# Designing a minibinder for a Scleractinia globin domain

The target is a globin domain-containing protein from Scleractinia.

Target sequence: MGCTNSRRIGNTLILHPQFKSIENTVIPLTDEQIKILRETREIIEPTKKEIGVNVYIRFLKMNPDIKSRFTEFKEISIDEINKSNGHPRRLMAAIENSIVSLDDPETFAGYVLELGRRHIRLRSKPTKSHFIDLRKAFIGSIKEPLTTNWRPEVEESWVLLFDFMTAVMMKGLSSTS

Starting binder: SEEIILTIEEIRKIIKEYKENKENIKLKRLLRAIMAGAEYKAGEEGDEEFEELYELADKVMKE

Here is the predicted structure of the unmutated complex.
């Protein structure tokens, strides 16, 4: 009964400390833009799996040479990606977690920076150009479920969010240099 | 900078502590960073323990 092992052995998570400069608390979105993001995210929520799949289909059509870098996708045709929910799900989760963190810029920055830092170990790191194409793919994929709600203010809000996430992720990718 | 190394048990303790003290902004920030790492390990490494931890943390964040 009294034999307790308080020392945990095995599986661990390694985190990096958050940068104060990334956590400077300035989100480049107005309160109205944040409201738009939260409202339209709720509209697309029921179809988020399909949106995530469509983003990767669009992205890989724009960048067919990069498909081989994705273990999940390299052995299937681009049009068969609908059978996969690894990267599509993770993309949509990153978007959701980022939006719910917008009320606390330091929480947002810590989360997105850590997402970027996880890519430091990759031999073929994503580039700024890849993120720009991913943004284009994402924006194109949310237009359909937002058809009757689509307007310039919605597009601008989502572009700004994605670009801000990209900037923070790229800083995380560069944290050791 | 310095790395923070967390075991499964330490992460569960952090989740529980945040659940009981939702106004603690430092715990919220730490737990959100944990979720980013846990999702990566679950997705990229296929780690079922971290998938379970991610889902638990997500539930607590949404309560």
């Amino acid at each position: 009964m009294g034999c307790t092992n308080s020392r945990r052995i095995g599986n661990t998570l390694i985190l990096h400390p958050q940068f104060k400069s990334i956590e400077n608390t300035v989100i480049p979105l107005t309160d109205e833009q944040i409201k738009i993001l939260r409202e339209t995210r709720e509209i697309i929520e029921p179809t988020k799996k399909e949106i995530g799949v469509n983003v990767y289909i669009r992205f890989l059509k724009m960048n067919p040479d990069i498909k081989s870098r994705f273990t999940e996708f390299k052995e299937i045709s681009i049009d068969e990606i609908n059978k996969s929910n690894g990267h599509p799900r993770r993309l949509m989760a990153a978007i959701e977690n980022s939006i719910v963190s917008l009320d606390d810029p330091e929480t947002f920055a810590g989360y997105v920076l850590e997402l970027g830092r996880r890519h430091i170990r990759l031999r073929s790191k994503p580039t700024k150009s890849h993120f720009i194409d991913l943004r284009k793919a994402f924006i194109g994929s949310i237009k359909e479920p937002l058809t009757t709600n689509w307007r310039p203010e919605v597009e601008e809000s989502w572009v700004l969010l994605f670009d801000f996430m990209t900037a923070v992720m790229m800083k995380g990718l560069s944290s050791t240099s | 900078s310095e790395e923070i190394i967390l075991t499964i048990e330490e992460i569960r303790k952090i989740i529980k502590e945040y659940k009981e003290n939702k106004e603690n902004i430092k715990l919220k920030r730490l737990l959100r960073a944990i979720m980013a790492g846990a999702e990566y390990k679950a997705g990229e490494e296929g780690d079922e323990e971290f998938e379970e931890l991610y889902e638990l943390a997500d539930k607590v964040m949404k309560e």

All structures and binding outcomes here are computed predictions, not measurements.

## The binder's N-terminus and helix 2

What happens when the starting binder, our first template, takes the substitutions E3D and D47S?

Result: Predicted binding is essentially unchanged, so the template stays. The shorter D3 still lies against target I14 but no longer reaches H16, and S47 gives up the hydrogen bond that D47 makes with target N11. Neither of these loop contacts seems essential.

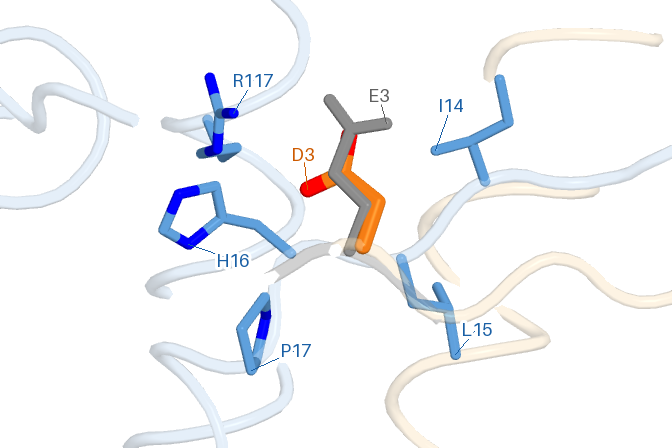
E3D beside target I14, L15, H16 and P17, with the old side chain gray, the new one orange and target residues blue. Each close-up shows one of several predicted models, with close polar atoms joined by dashes; the discussion ignores those that don't recur across predictions.

How does a mutant with K28E, E39F, F50L and K62S fare?

Result: The set is predicted to diminish binding sharply and is dropped. In the template, K28 grazes target D103 and T107, E39 rests on target R90, F50 covers target N11 to L13, and K62 pairs with target E96. The mutant has no reliable bound position, so its contacts cannot identify a culprit.

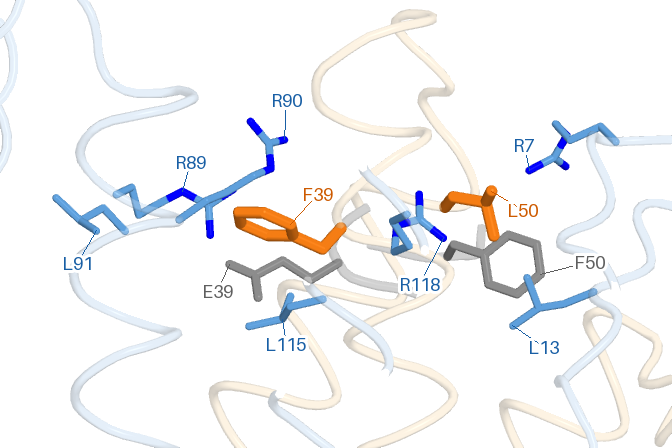
E39F and F50L, with target L13, R89, R90 and L115.

What if E44Y puts an aromatic ring on helix 2?

Result: The substitution is predicted to boost binding, and this mutant becomes the template. E44 forms a salt bridge with target R90, whereas Y44 settles against target H87 and L122 and hydrogen-bonds to H119. A ring that covers surface while offering a polar tip apparently more than repays the lost charge pair.

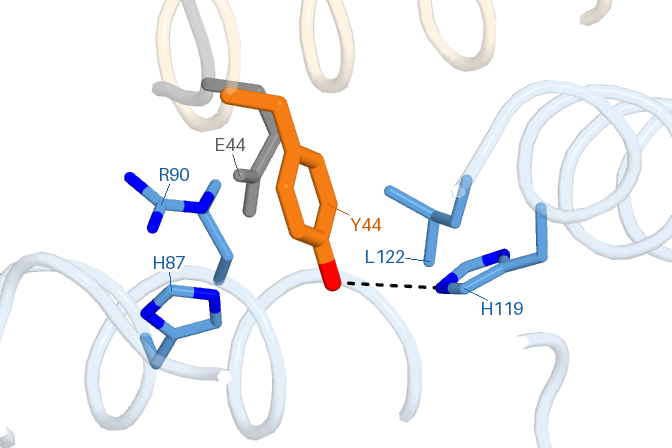
E44Y among target H87, R90, H119 and L122.

What comes of combining A33I with the reversal Y44E?

Result: A further boost to binding is predicted, and both substitutions carry forward. A33 only brushes target L15 and E114, but I33 fills the space among target L15, P17, G110 and E114. E44 regains its salt bridge with target R90, while binder E51 and E55 lose theirs with target R89. The new template differs from the start only by A33I, so isoleucine earns the credit for that net gain, probably through added nonpolar contact.

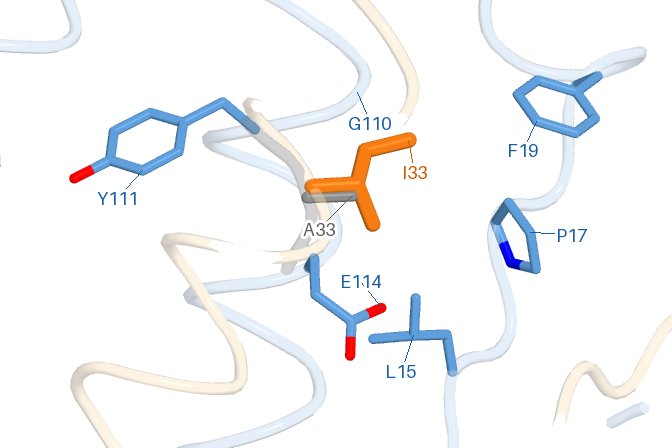
A33I among target L15, P17, F19, G110, Y111 and E114.

## Helices 2 and 3 against the target

How does the binder respond to F50N in helix 3?

Result: Binding is predicted to hold about level, and F50 is kept. Phenylalanine lies along target N11, T12 and L13, while asparagine hardly reaches them. Elsewhere, binder K28 gains a salt bridge with target D103 and binder K41 a hydrogen bond to the backbone of target T12, which may offset the loss.

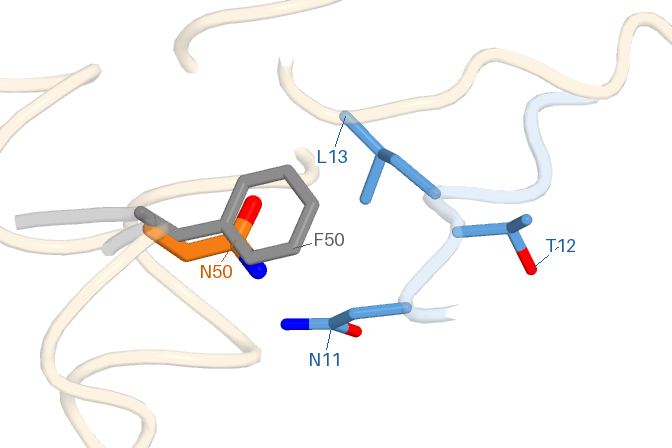
F50N beside target N11, T12 and L13.

What do I4L and R32H do together?

Result: They are predicted to diminish binding and are not adopted. L4 preserves the backbone hydrogen bond to target L15 and the contact with P17. H32 still meets target T107 but lacks the arginine's contact with Y111 and hydrogen bond to N97. The visible loss is at position 32, though neither substitution is tested alone.

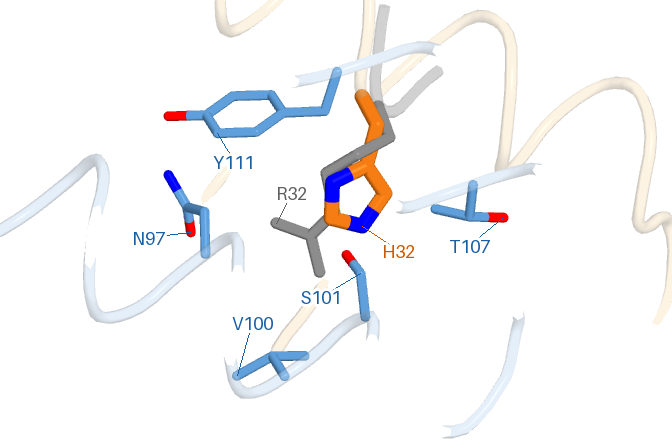
R32H with target N97, T107 and Y111.

What about I5L, M35S, A36V and E39Q?

Result: This mutant is predicted to diminish binding greatly, so the template stands. L5 holds target T12 and I14 more loosely than I5, and position 35 trades a faint contact with target N97 for one with Y111. Q39 stays on target R90 but has no charge to complement it. V36 meets the same target residues as alanine, Y111, E114 and L115, while binder I33 loses target G110. A branched side chain may crowd this spot, but the blame cannot be divided.

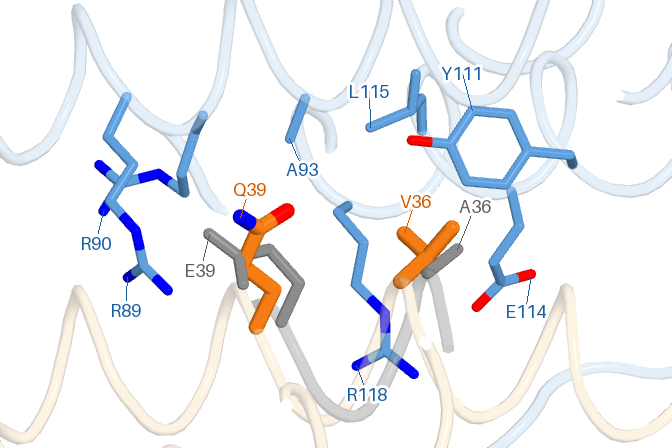
A36V and E39Q, with target R90, Y111, E114 and L115.

Where does shortening two side chains, with I25V and R32A, lead?

Result: The prediction is for little change in binding, and neither is retained. Position 25 skims target D104 either way. A32 loses the hydrogen bond to target N97 and most contact with T107 and Y111, while binder I33 gains target F19 and binder E39 hydrogen-bonds to target Y111. Arginine is thus dispensable here, and its lost contacts alone do not explain the histidine mutant.

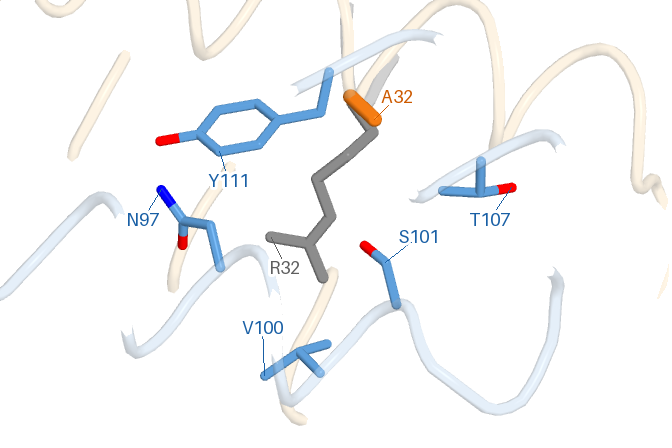
R32A with target N97, T107 and Y111.

What does M61K do near the end of helix 3?

Result: Lysine is predicted to diminish binding, so methionine stays. M61 has no lasting contact with the target, whereas K61 forms a salt bridge with target E96 and a hydrogen bond to N97. However, binder R32 loses its own bond to target N97, and binder K62 comes near the like-charged target K48. That repulsion may outweigh the new bonds in this arrangement.

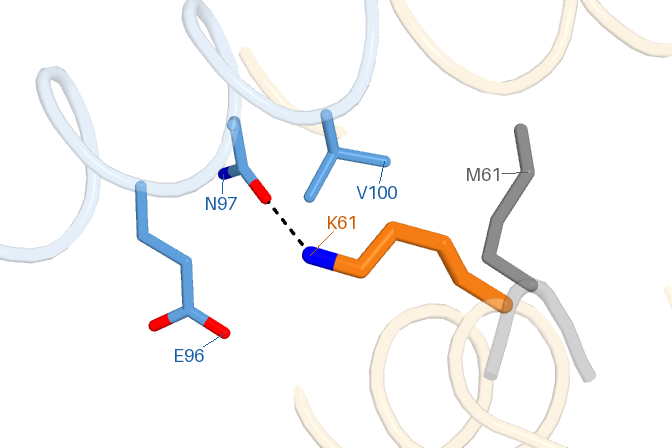
M61K beside target E96, N97 and V100.

How do S1E, E3Y, A36S and E39L play out?

Result: Together they are predicted to diminish binding, and the template is unchanged. Position 1 stays clear of the target, Y3 keeps target I14 and H16, and L39 leans on target R90 without a complementary charge. S36 hydrogen-bonds to the backbone of target Y111 and L115. Burying a hydroxyl costs it contact with water, which may cancel that benefit, but the contacts give no clear cause.

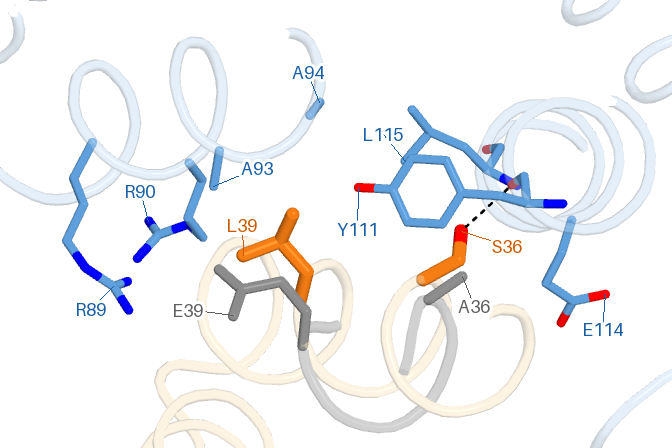
A36S and E39L, with target R90, Y111, E114 and L115.

## The binder's strand and the face of helix 2

What follows from I4K in the binder's strand?

Result: This substitution is predicted to boost binding and joins the template. K4 keeps the backbone hydrogen bond with target L15 but leaves P17. Around it, binder L6 gains target L15, binder I33 reaches target Q18, and binder K41 bonds to the backbone of target T12, although binder E3 and I5 lose some contact. Since lysine finds no new partner, the benefit may come from a small resettling of the strand.

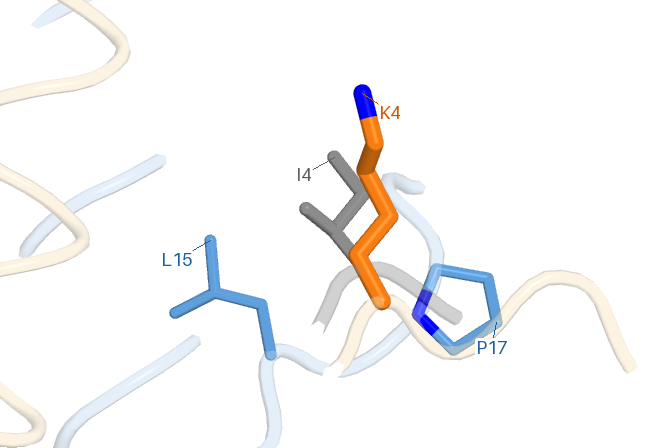
I4K beside target L15 and P17.

What is the effect of E2Y with G43D?

Result: The pair is predicted to diminish binding and is set aside. Y2, like E2, only grazes target P17. G43 sits lightly against target R90, while D43 forms a salt bridge with target R89. That looks favorable, so the contacts leave the decline unexplained.

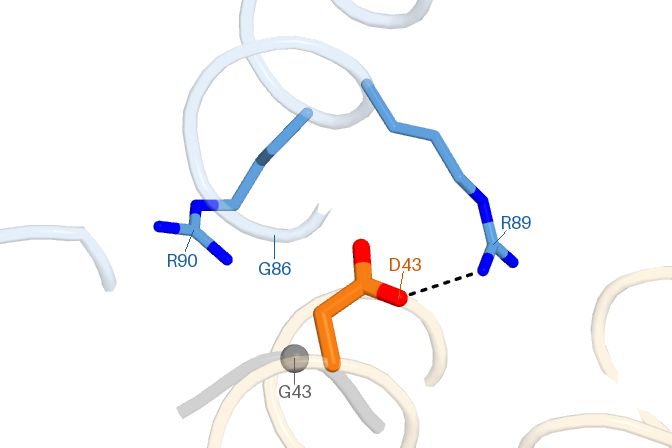
G43D near target G86, R89 and R90.

How does the binder take S1A and A36L?

Result: Here the substitutions are predicted to diminish binding severely, leaving no dependable bound position, and both are discarded. In the template, S1 scarcely meets target P17, while A36 nestles among target Y111, E114 and L115. Leucine being too bulky for that space is the likelier explanation, consistent with the valine mutant, though A36L is not isolated.

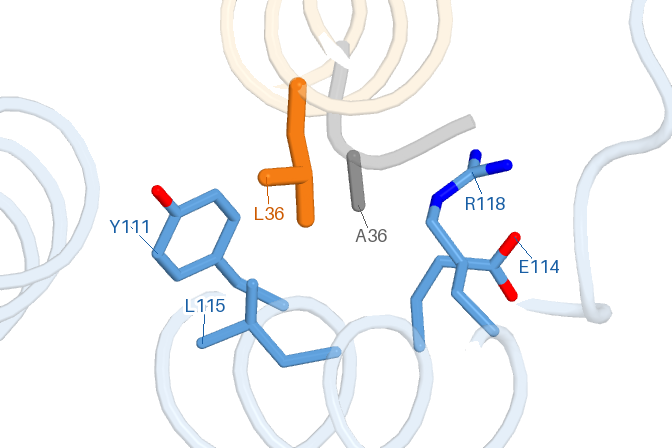
A36L with target Y111, E114, L115 and R118.

What happens with S1E, R29E, E39L and G43A?

Result: These are predicted to diminish binding steeply, so none is kept. R29 forms salt bridges with target D104 and E106, whereas E29 places a negative charge beside E106. L39 exchanges a hydrogen bond to target Y111 for contact with R89 and R90, A43 meets target G86, and E1 stays off the target. Charge reversal at an acidic patch is the most plausible contributor.

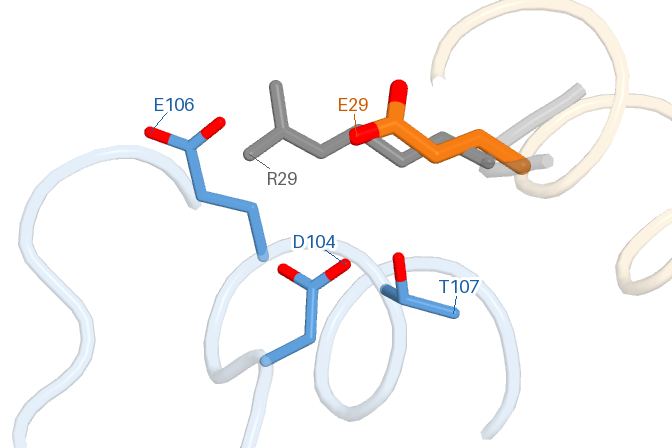
R29E facing target D104, E106 and T107.

What if the binder carries I5L, L6R, I8V and E55D?

Result: The combination is predicted to diminish binding drastically, and the template remains. No trustworthy bound position emerges. In the template, I5 and I8 rest on target T12 and N11, L6 pairs its backbone with target L13 and touches L15, and E55 brushes target R89. A charged arginine among those leucines could upset the strand pairing, but that is only an inference.

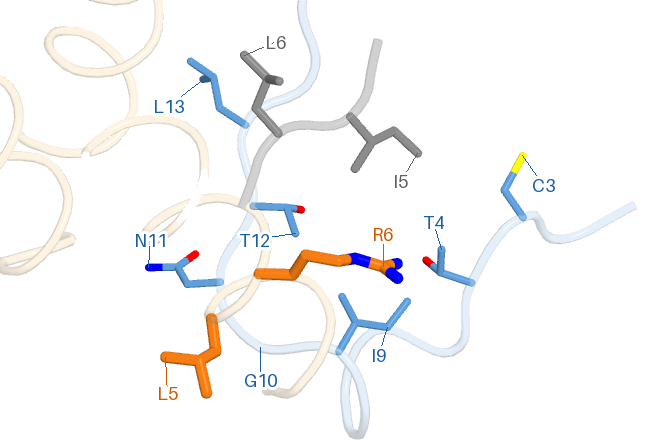
L6R and I5L laid onto the template's pose, with target N11, T12 and L13.

## Polar contacts across the interface

What results from removing polar groups with E39A and Y54F?

Result: The mutant is predicted to diminish binding substantially and is not carried forward. A39 loses the hydrogen bond to target Y111, and F54 loses the one to target N97, resting on A93 instead. Binder E44 also parts from target R90, and binder K62 approaches the positive target K48. The lost bonds may help hold the helices in this orientation.

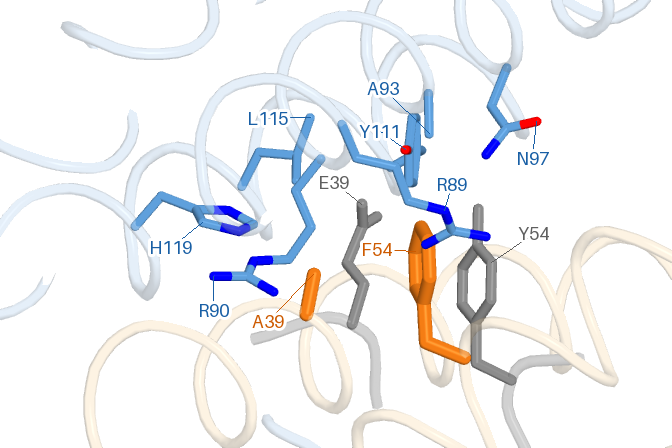
E39A and Y54F, with target R90, A93, N97 and Y111.

How does a mutant with I33D, E39L, E51K and M61K compare?

Result: The set is predicted to boost binding and becomes the template. The binder shifts on the target. D33 keeps only target Q18 from the isoleucine's contacts, while L39 lies against target N97 and Y111, with a backbone hydrogen bond to N97. K61 pairs with target D104, and position 51 remains out of contact. Binder R29 moves from target D104 and E106 to a salt bridge with E23.

M61K alone and the earlier mutants containing E39L were predicted to diminish binding. The shift gives these residues different partners, which may explain the turnaround, but no single substitution can claim it.

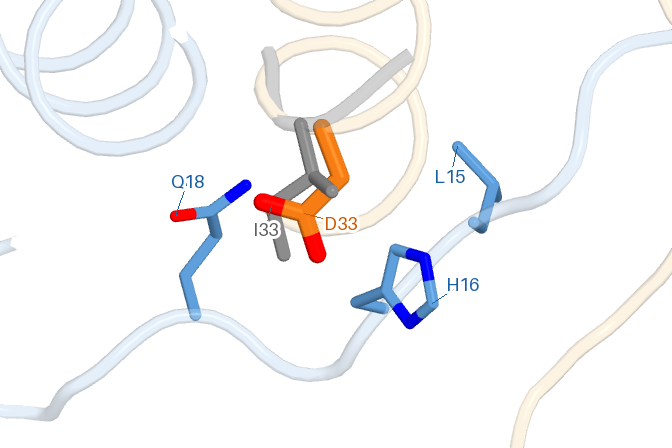
I33D near target L15, H16 and Q18, with the old binder laid onto the new pose.

What do R32T, L39V, K41L and E44Q do in this arrangement?

Result: They are predicted to diminish binding heavily and are dropped. R32 now touches target I22 and forms salt bridges with E23 and E106, while T32 merely touches E106. Q44 keeps hydrogen bonds near target R90 but loses the salt bridge. L41 gives up the bond to the backbone of target T12 and meets S6 to R8, and V39 retains target N97 and Y111. The lost charge pairs are plausible causes, suggesting that R32 matters more after the shift.

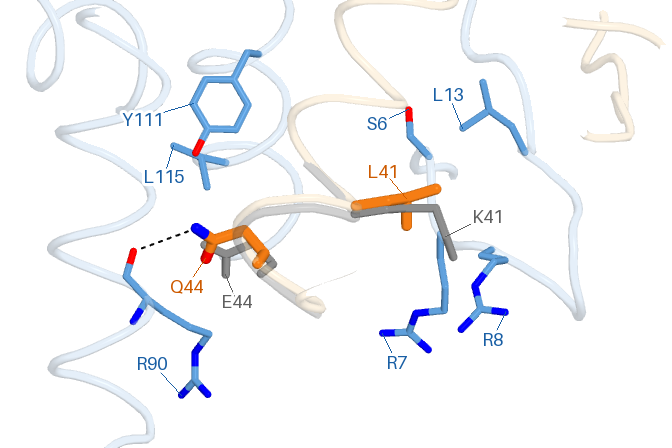
E44Q and K41L, with target S6, R7, R8, L13 and R90.

What does removing a charge with E3Q do?

Result: Predicted binding stays about the same, and E3 is retained. Glutamine lies against target I14 and H16 just as glutamate does, so the charge seems unimportant here.

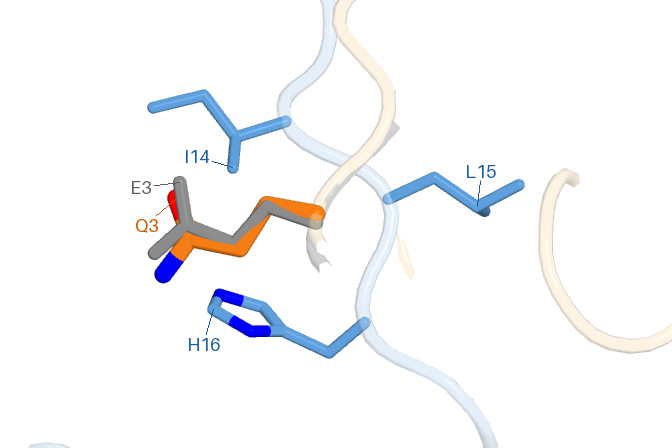
E3Q beside target I14, L15 and H16.

## What this target wants

The best design carries I4K, A33D, E39L, E51K and M61K relative to the start. It is predicted to bind far better, with a confidently modelled interface.

Best binder: SEEKILTIEEIRKIIKEYKENKENIKLKRLLRDIMAGALYKAGEEGDEEFKELYELADKVKKE

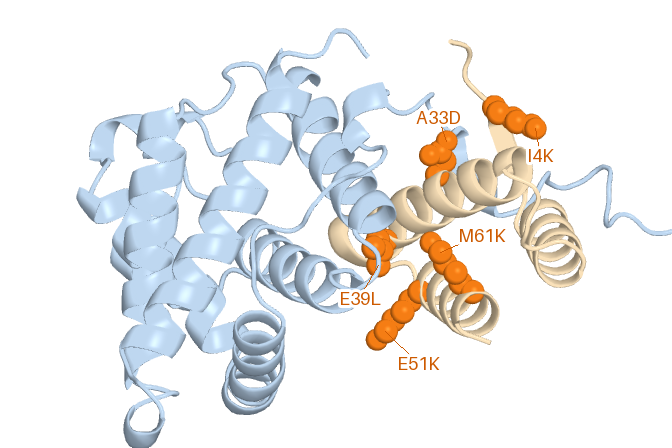
The whole final complex, with the target pale blue, the binder pale orange and side chains that differ from the start as orange spheres.

The predictions favor a binder that pairs with the target's strand from N11 to L15, through the backbone of binder K4, L6 and I8. Nonpolar binder residues L6, I11, I34 and F50 cover target L13 and L15. Lysine suits binder position 4, while positions 3, 47 and 50 tolerated the changes tried in mutants predicted to bind about as well.

Against the target's helices, the predictions favor a small alanine at binder position 36, beside target G110 and Y111. Binder L39 and Y40 supply larger side chains around target Y111, with Y40 extending to L115 and R118. Complementary charges surround this center: binder R29 and R32 face target E23, R32 also reaches E106, binder K61 and K62 face target D104 and D103, and binder E44 faces target R90.

Some preferences depend on how the binder sits. The earlier arrangement favors isoleucine at binder position 33 and, with alanine there, tyrosine at 44, while leucine at 39 and lysine at 61 appear in a favored design only with the shift. The predictions argue against bulk at binder position 36, an acid at 29, a charge at 6, and stripping the charges from 32 and 44 in the shifted arrangement, though each warning comes from a mutant with several substitutions.